Mutating a minibinder against the yeast PI-PLC X-box domain

The target is the PI-PLC X-box domain of 1-phosphatidylinositol 4,5-bisphosphate phosphodiesterase 1 from Saccharomyces cerevisiae.

Target sequence: YSKPLNHYFIASSHNTYLLGKQIAETPSVEGYIQVLQQGCRCVEIDIWDGENGPVVCHGFLTSAIPLKTVIRVIKKYAFITSPYPLIISLEINCNKDNQKLASLIMREVLAEQLYFVGTRTDKLPSPRELKHKILLKSK

Starting binder sequence: GKELYLYYKKVLKEMFDEFKENAEKKGKDASFFTDEGFDDFLKEVKFTEKAVTEEGKSLADFLEKFFNFVAKNVGPEVFPPAPSNN

Predicted starting complex, target first:
Amino acid sequence: YSKPLNHYFIASSHNTYLLGKQIAETPSVEGYIQVLQQGCRCVEIDIWDGENGPVVCHGFLTSAIPLKTVIRVIKKYAFITSPYPLIISLEINCNKDNQKLASLIMREVLAEQLYFVGTRTDKLPSPRELKHKILLKSK
Amino acid sequence: GKELYLYYKKVLKEMFDEFKENAEKKGKDASFFTDEGFDDFLKEVKFTEKAVTEEGKSLADFLEKFFNFVAKNVGPEVFPPAPSNN
Repeated sequence: YSKPLNHYFIASSHNTYLLGKQIAETPSVEGYIQVLQQGCRCVEIDIWDGENGPVVCHGFLTSAIPLKTVIRVIKKYAFITSPYPLIISLEINCNKDNQKLASLIMREVLAEQLYFVGTRTDKLPSPRELKHKILLKSK
Repeated sequence: GKELYLYYKKVLKEMFDEFKENAEKKGKDASFFTDEGFDDFLKEVKFTEKAVTEEGKSLADFLEKFFNFVAKNVGPEVFPPAPSNN
């Protein structure tokens, strides 16, 4: 009975903090890469106002990172280890203008992988159609 | 409303069954993955028609809870396999 991956998913309220002290000691986009490479299906993005648009800032990150940079990394690594849906949990701490920019960034970068359930009932995807999809939720 | 709730339940059930198959293929304990285990999961995460239709909980909310529940109570070995070294 080895220490399970759920120790890392659950011991951090934000999966991006996540998989042991080597991940905690890499306070950059590399933290997202490592957790996605290890098969995590849930990541958290805390969006704040930056000088040049929305940024991601998390408790263990040493500096803010442009939201677009984070979203590009997530897109690149989302499905390298798993076909199951990736959940992005958003904590919105930015102003309305940057919320609009964040929405545009996520739609532009994630494109066809971004999925919104419940907008129309006449075309609900099958559960298999959720493979390779990215779903957003708020915290 | 009710159609969305039933759709979410169907997705959660299919995920539950697929993870059962993953556990069985890996020779892991799949005893949690029963109809009762699914009902217990739905109850623990408060998956109800009210949550979906009135409180605005999304499929993403319940999938997150599902992944966390499985990782905590069953183990990470039932998730997808590690990257293949071809």

All structures and binding outcomes here are computed, not measured.

Trial 1 makes D61E in the binder's helix 4, and it scores level with the starting design, which remains the template. Both acids rest against target K137, but only aspartate forms a salt bridge with it. That bridge appears dispensable, though a new hydrogen bond from binder E3 to target T121 may compensate.

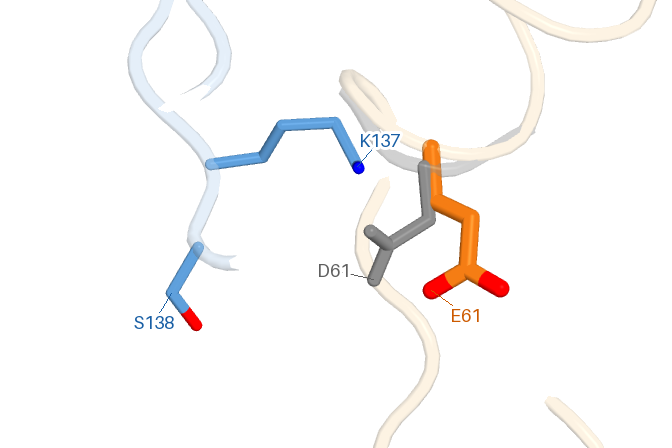
D61E beside target K137 and S138, with the old side chain gray, the new one orange and target residues blue. Only one of the repeated predictions is pictured each time, with dashes for its possible hydrogen bonds; the discussion ignores those that don't recur across predictions.

Trial 2, Y8W in helix 1, gives a poorer predicted binder. Tyrosine lies against target V117, whereas the larger tryptophan only grazes it. The binder shifts and its N22 loses a hydrogen bond to target Y84, suggesting that the extra bulk fits badly.

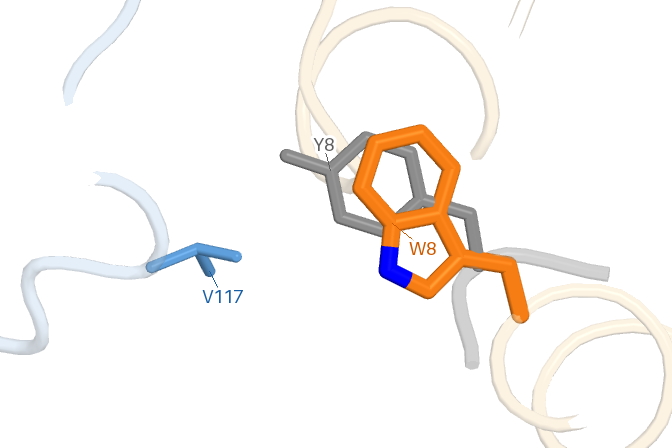
Y8W with target V117.

Trial 3 tries Y7W, also in helix 1, with no clear change in score. Tyrosine contacts target L124 and P125 and hydrogen-bonds to the P125 backbone. In a shifted pose, tryptophan bonds to the target's T121 backbone instead and touches T121, D122 and L124. This looks like an even trade, and the template stays.

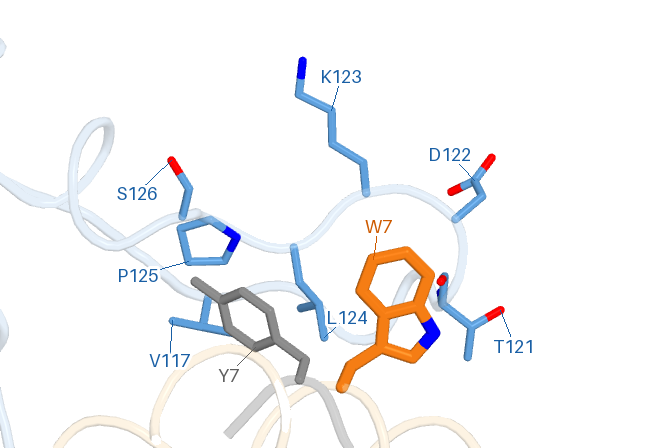
Y7W with target V117 and the stretch from T121 to S126.

Trial 4, G37S in helix 2, scores above the template and replaces it. Neither residue makes lasting contact with the target. Serine may steady the helix relative to flexible glycine, and binder A82 now touches target T81, but the contacts do not clearly explain the gain.

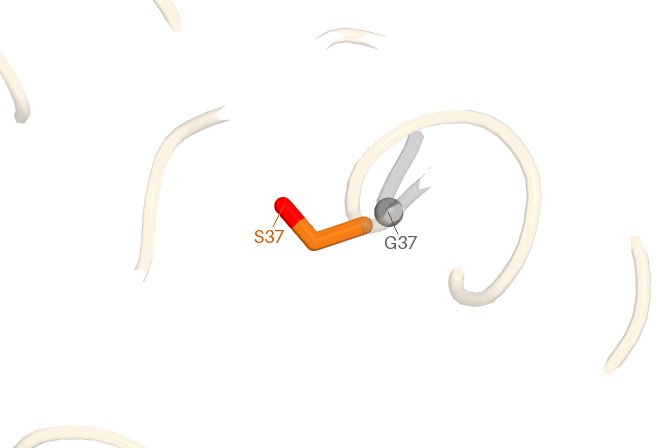
G37S, with no target residue near enough to draw.

Trial 5 repeats Y7W on the S37 template, and the result is a poorer predicted binder. Tryptophan keeps tyrosine's contacts with target L124 and P125, including the backbone hydrogen bond. The cost may lie elsewhere, as binder E18 stops packing against target Y84 and binder A82 leaves target T81.

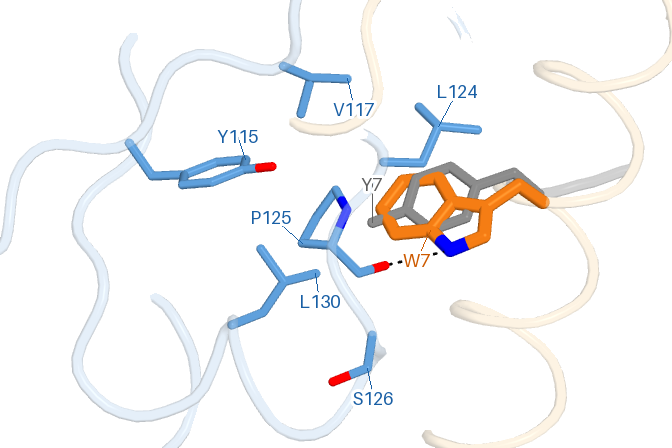
Y7W among target Y115, V117, L124, P125 and L130.

Trial 6 combines V11W in helix 1 with D61W in helix 4, and scores below the template. W11 keeps valine's contacts with target P127 and L130 and hydrogen-bonds to the P125 backbone, while the binder shifts and its Y7 loses that bond. W61 still touches target K137 but has no charge for a salt bridge. Either mutation could be responsible.

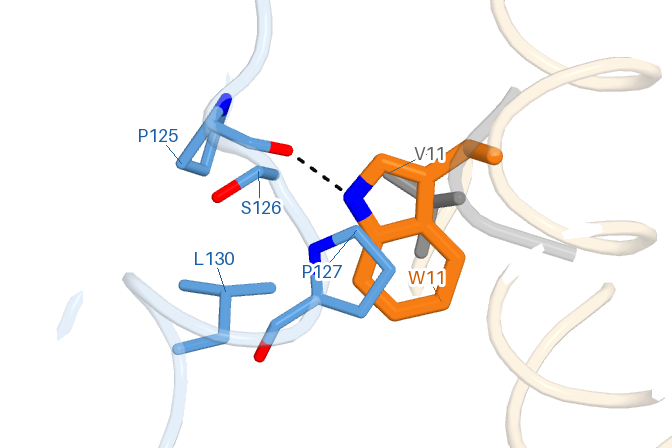
V11W with target P125, S126, P127 and L130.

Trial 7, N22F in helix 1, is a far poorer predicted binder. Asparagine hydrogen-bonds to target Y84, while phenylalanine has no polar group and finds no stable partner. Binder E18 also loses its packing against Y84, so the polar arrangement around this tyrosine seems important.

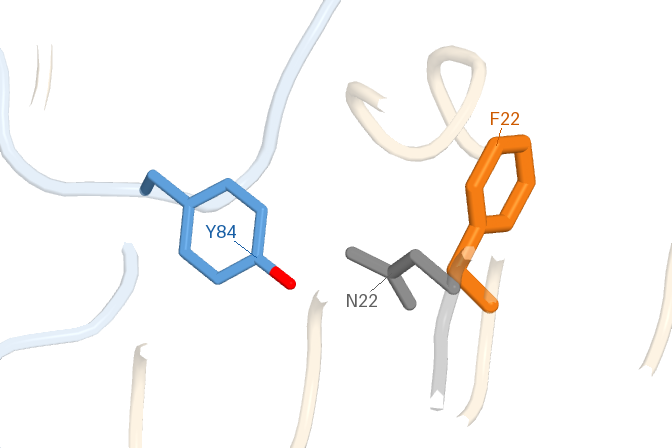
N22F with target Y84.

Trial 8 puts P80L in the binder's C-terminal loop and scores above the template, so it is carried forward. Proline touches target Y84, whereas leucine meets target T81. As the pose adjusts, the backbone of binder F79 hydrogen-bonds to target S82, and binder P81 meets target P83. Removing proline's constraint may let the two loops fit together better.

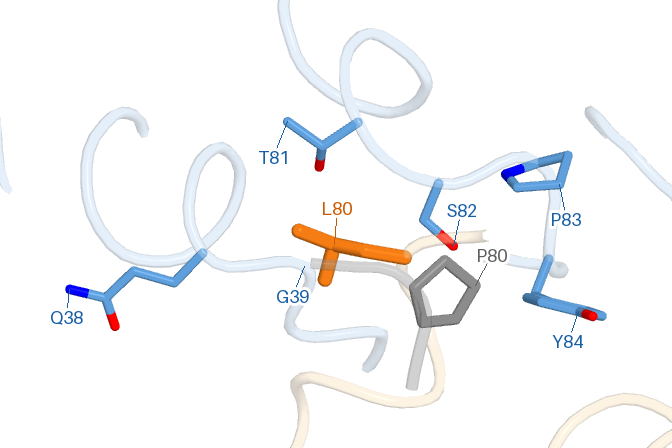
P80L with target Q38, G39 and T81 to Y84.

Trial 9 pairs K10I in helix 1 with A60M in helix 4, and falls far below the template. Isoleucine loses lysine's contact with target P127. Alanine touches target L135, while methionine also reaches V117, L136 and K137. Binder Y7 loses its hydrogen bond to target P125. Crowding at position 60 is plausible, but the two effects cannot be separated.

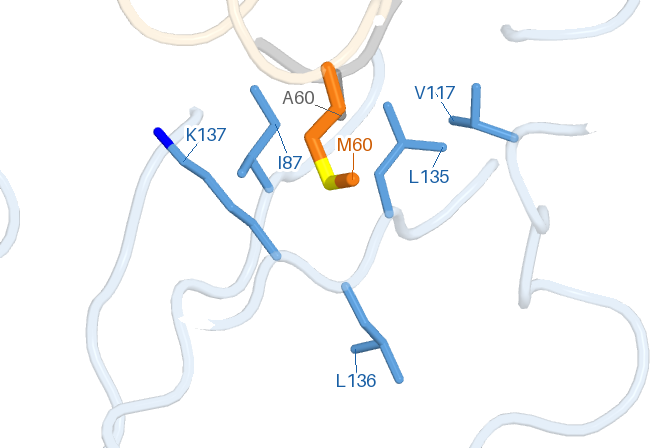
A60M with target I87, V117 and L135 to K137.

Trial 10, E64K in helix 4, scores about the same and is set aside. Both residues contact target C42 and K137, but the salt bridge to K137 gives way to two neighbouring positive charges. A new hydrogen bond from K64 to target S89 may offset the repulsion.

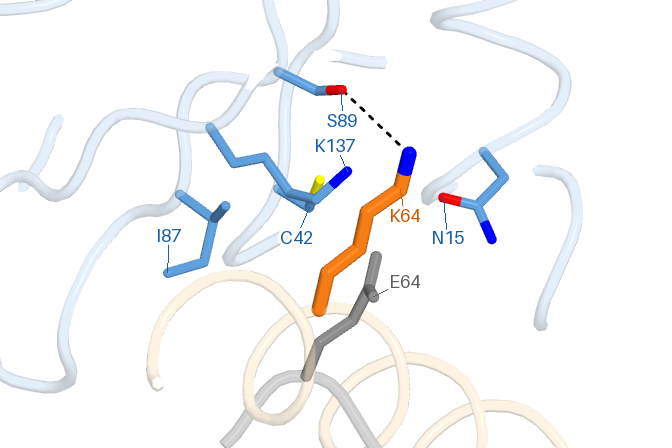
E64K with target C42, S89 and K137.

Trial 11 makes two loop mutations, K28L and E77K, and predicted binding is essentially unchanged. Neither position engages the target consistently before or after, which probably explains the tolerance for altered charge. The template stays.

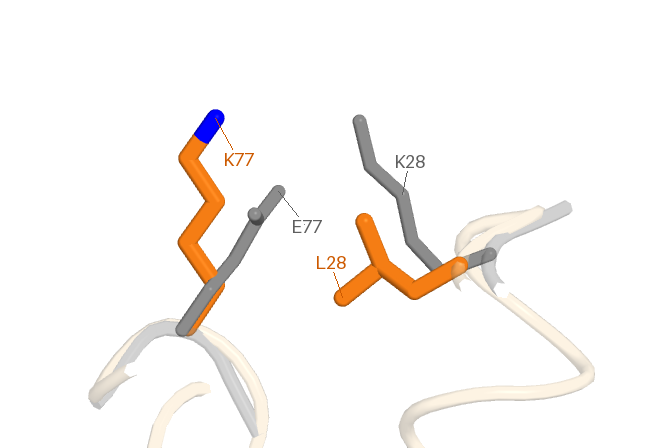
K28L and E77K, with no target residue within drawing distance.

Trial 12 returns to Y7W, now on the L80 template, and scores level with it. Tryptophan retains tyrosine's interactions with target L124 and P125 and adds Y115, V117 and L130. Covering more hydrophobic surface brings no clear benefit here, and the mutation is not kept.

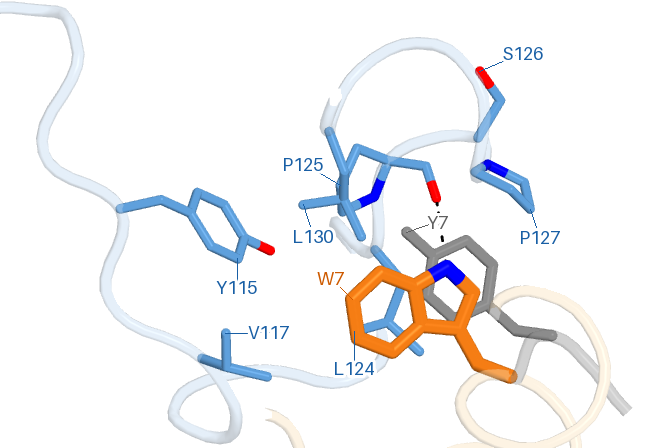
Y7W with target Y115, V117, L124 to P127 and L130.

Trial 13, P81K in the C-terminal loop, is neither a better nor a poorer predicted binder. Proline rests on target P83. Lysine instead lies along target T81 and S82 and hydrogen-bonds to the backbone of target F79, I80 and T81. Binder M15 loses target Y84 and binder L80 loses target T81, perhaps cancelling the gains. P81 stays.

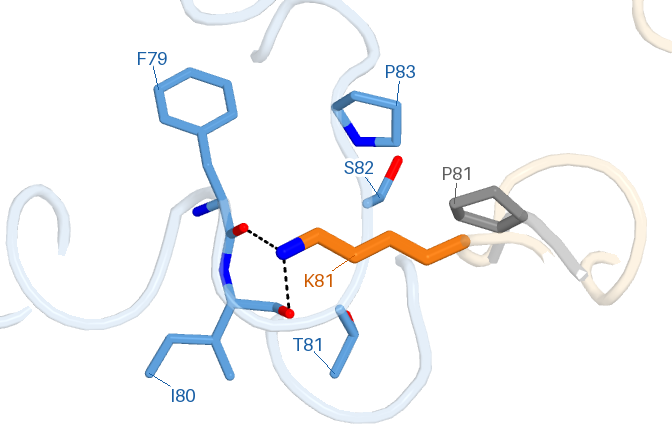
P81K with target F79 to P83.

Trial 14 makes A60W in helix 4, giving a far poorer predicted binder. Where alanine touches just target L135, tryptophan also spreads over P85, Y115, V117 and L130. The binder moves, and its V11, E14 and M15 lose target L130, P127 and P85, respectively. The large ring seems to pry helix 1 out of place.

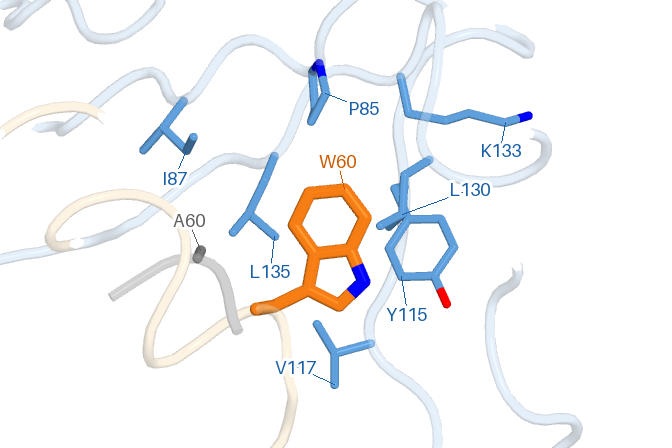
A60W among target P85, Y115, V117, L130 and L135.

Trial 15, L63I in helix 4, roughly ties with the template and is not adopted. Leucine contacts target P85 and I87, while isoleucine keeps only I87. Either hydrophobic shape appears adequate against this strand residue.

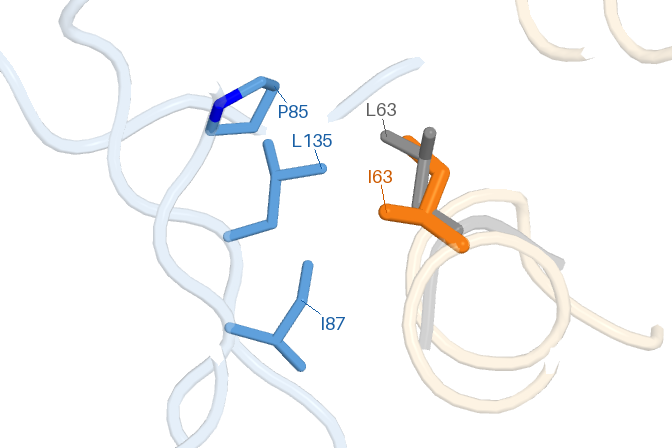
L63I with target P85, I87 and L135.

Trial 16 combines Y7W in helix 1 with L80N in the loop, and scores slightly above the template, replacing it. The pose shifts, and W7 keeps tyrosine's interactions with target L124 and P125 while adding V117 and L130. N80 touches target T81, as leucine does. Y7W alone is neutral on the same template, so the small gain may come from L80N or from the pairing.

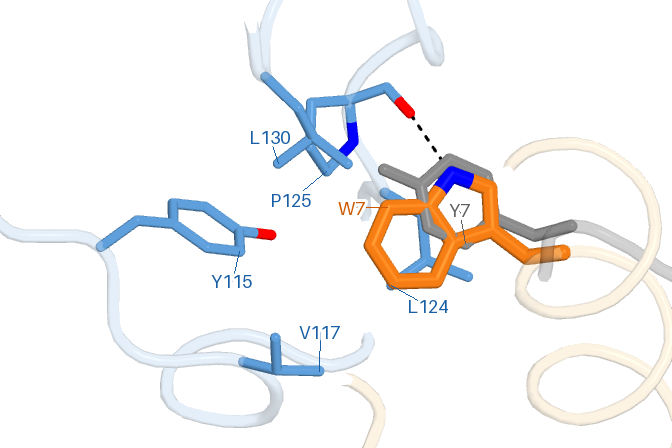
Y7W beside target Y115, V117, L124, P125 and L130.

Trial 17, N68F in helix 4, leaves the score about where it is, and the template stands. Asparagine only brushes target C42, whereas phenylalanine settles against target N15 and L19. Binder W7 meanwhile loses target V117, which may offset the added packing.

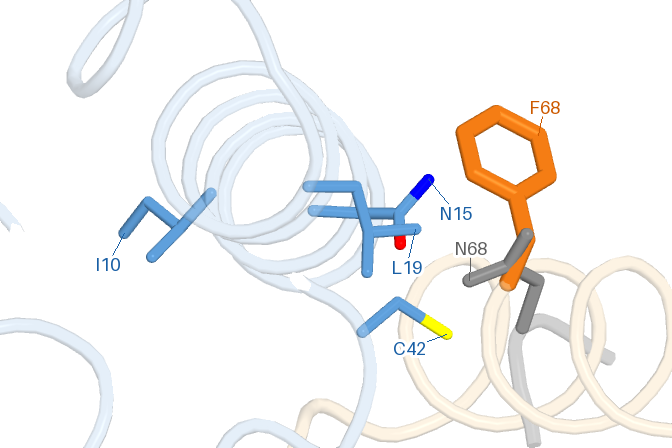
N68F with target I10, N15, L19 and C42.

The best design comes from trial 16 and carries Y7W, G37S and P80N relative to the start. It is a far better predicted binder than the starting design, and its interface is modelled with confidence.

Final binder sequence: GKELYLWYKKVLKEMFDEFKENAEKKGKDASFFTDESFDDFLKEVKFTEKAVTEEGKSLADFLEKFFNFVAKNVGPEVFNPAPSNN

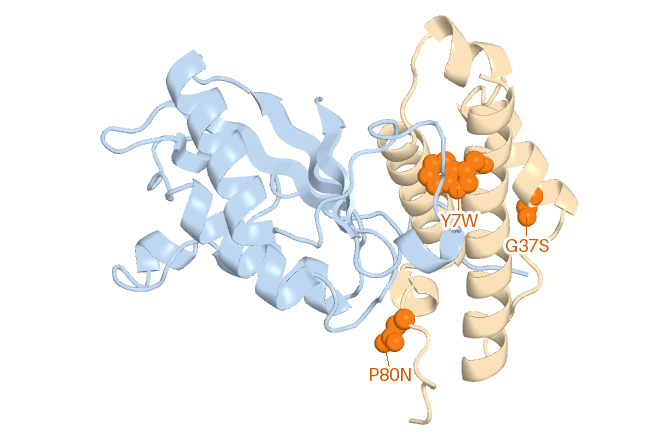
The final complex, with the target pale blue, the binder pale orange and side chains that differ from the start as orange spheres.

The predictions favor a binder that lays two helices and a loop against this target. In helix 1, hydrophobic L4, V11 and an aromatic residue at position 7 cover target L124, P125, P127 and L130. Tyrosine or tryptophan at 7 can hydrogen-bond to the target's P125 backbone, and tryptophan alone brings no gain. Binder M15, E18, F19 and N22 surround target Y84, with E18 also pairing with target K131. Position 22 appears to need a hydrogen-bonding side chain.

In helix 4, the favored pattern is a small residue at 60 among hydrophobic L59, L63 and F67, which together cover target V117, L135, I87 and C42. Binder D61 and E64 pair with target K137, though either salt bridge can be lost without a clear predicted cost. The models also prefer serine to glycine at binder position 37, away from the interface, and leucine or asparagine to proline at 80, beside target T81.

The predictions argue against tryptophan at binder positions 8 or 60, phenylalanine at 22, and the pairs V11W with D61W and K10I with A60M. Larger side chains often add contacts here without improving predicted binding, so preserving the fit of helix 1 around target Y84 and P125 looks more useful than adding bulk.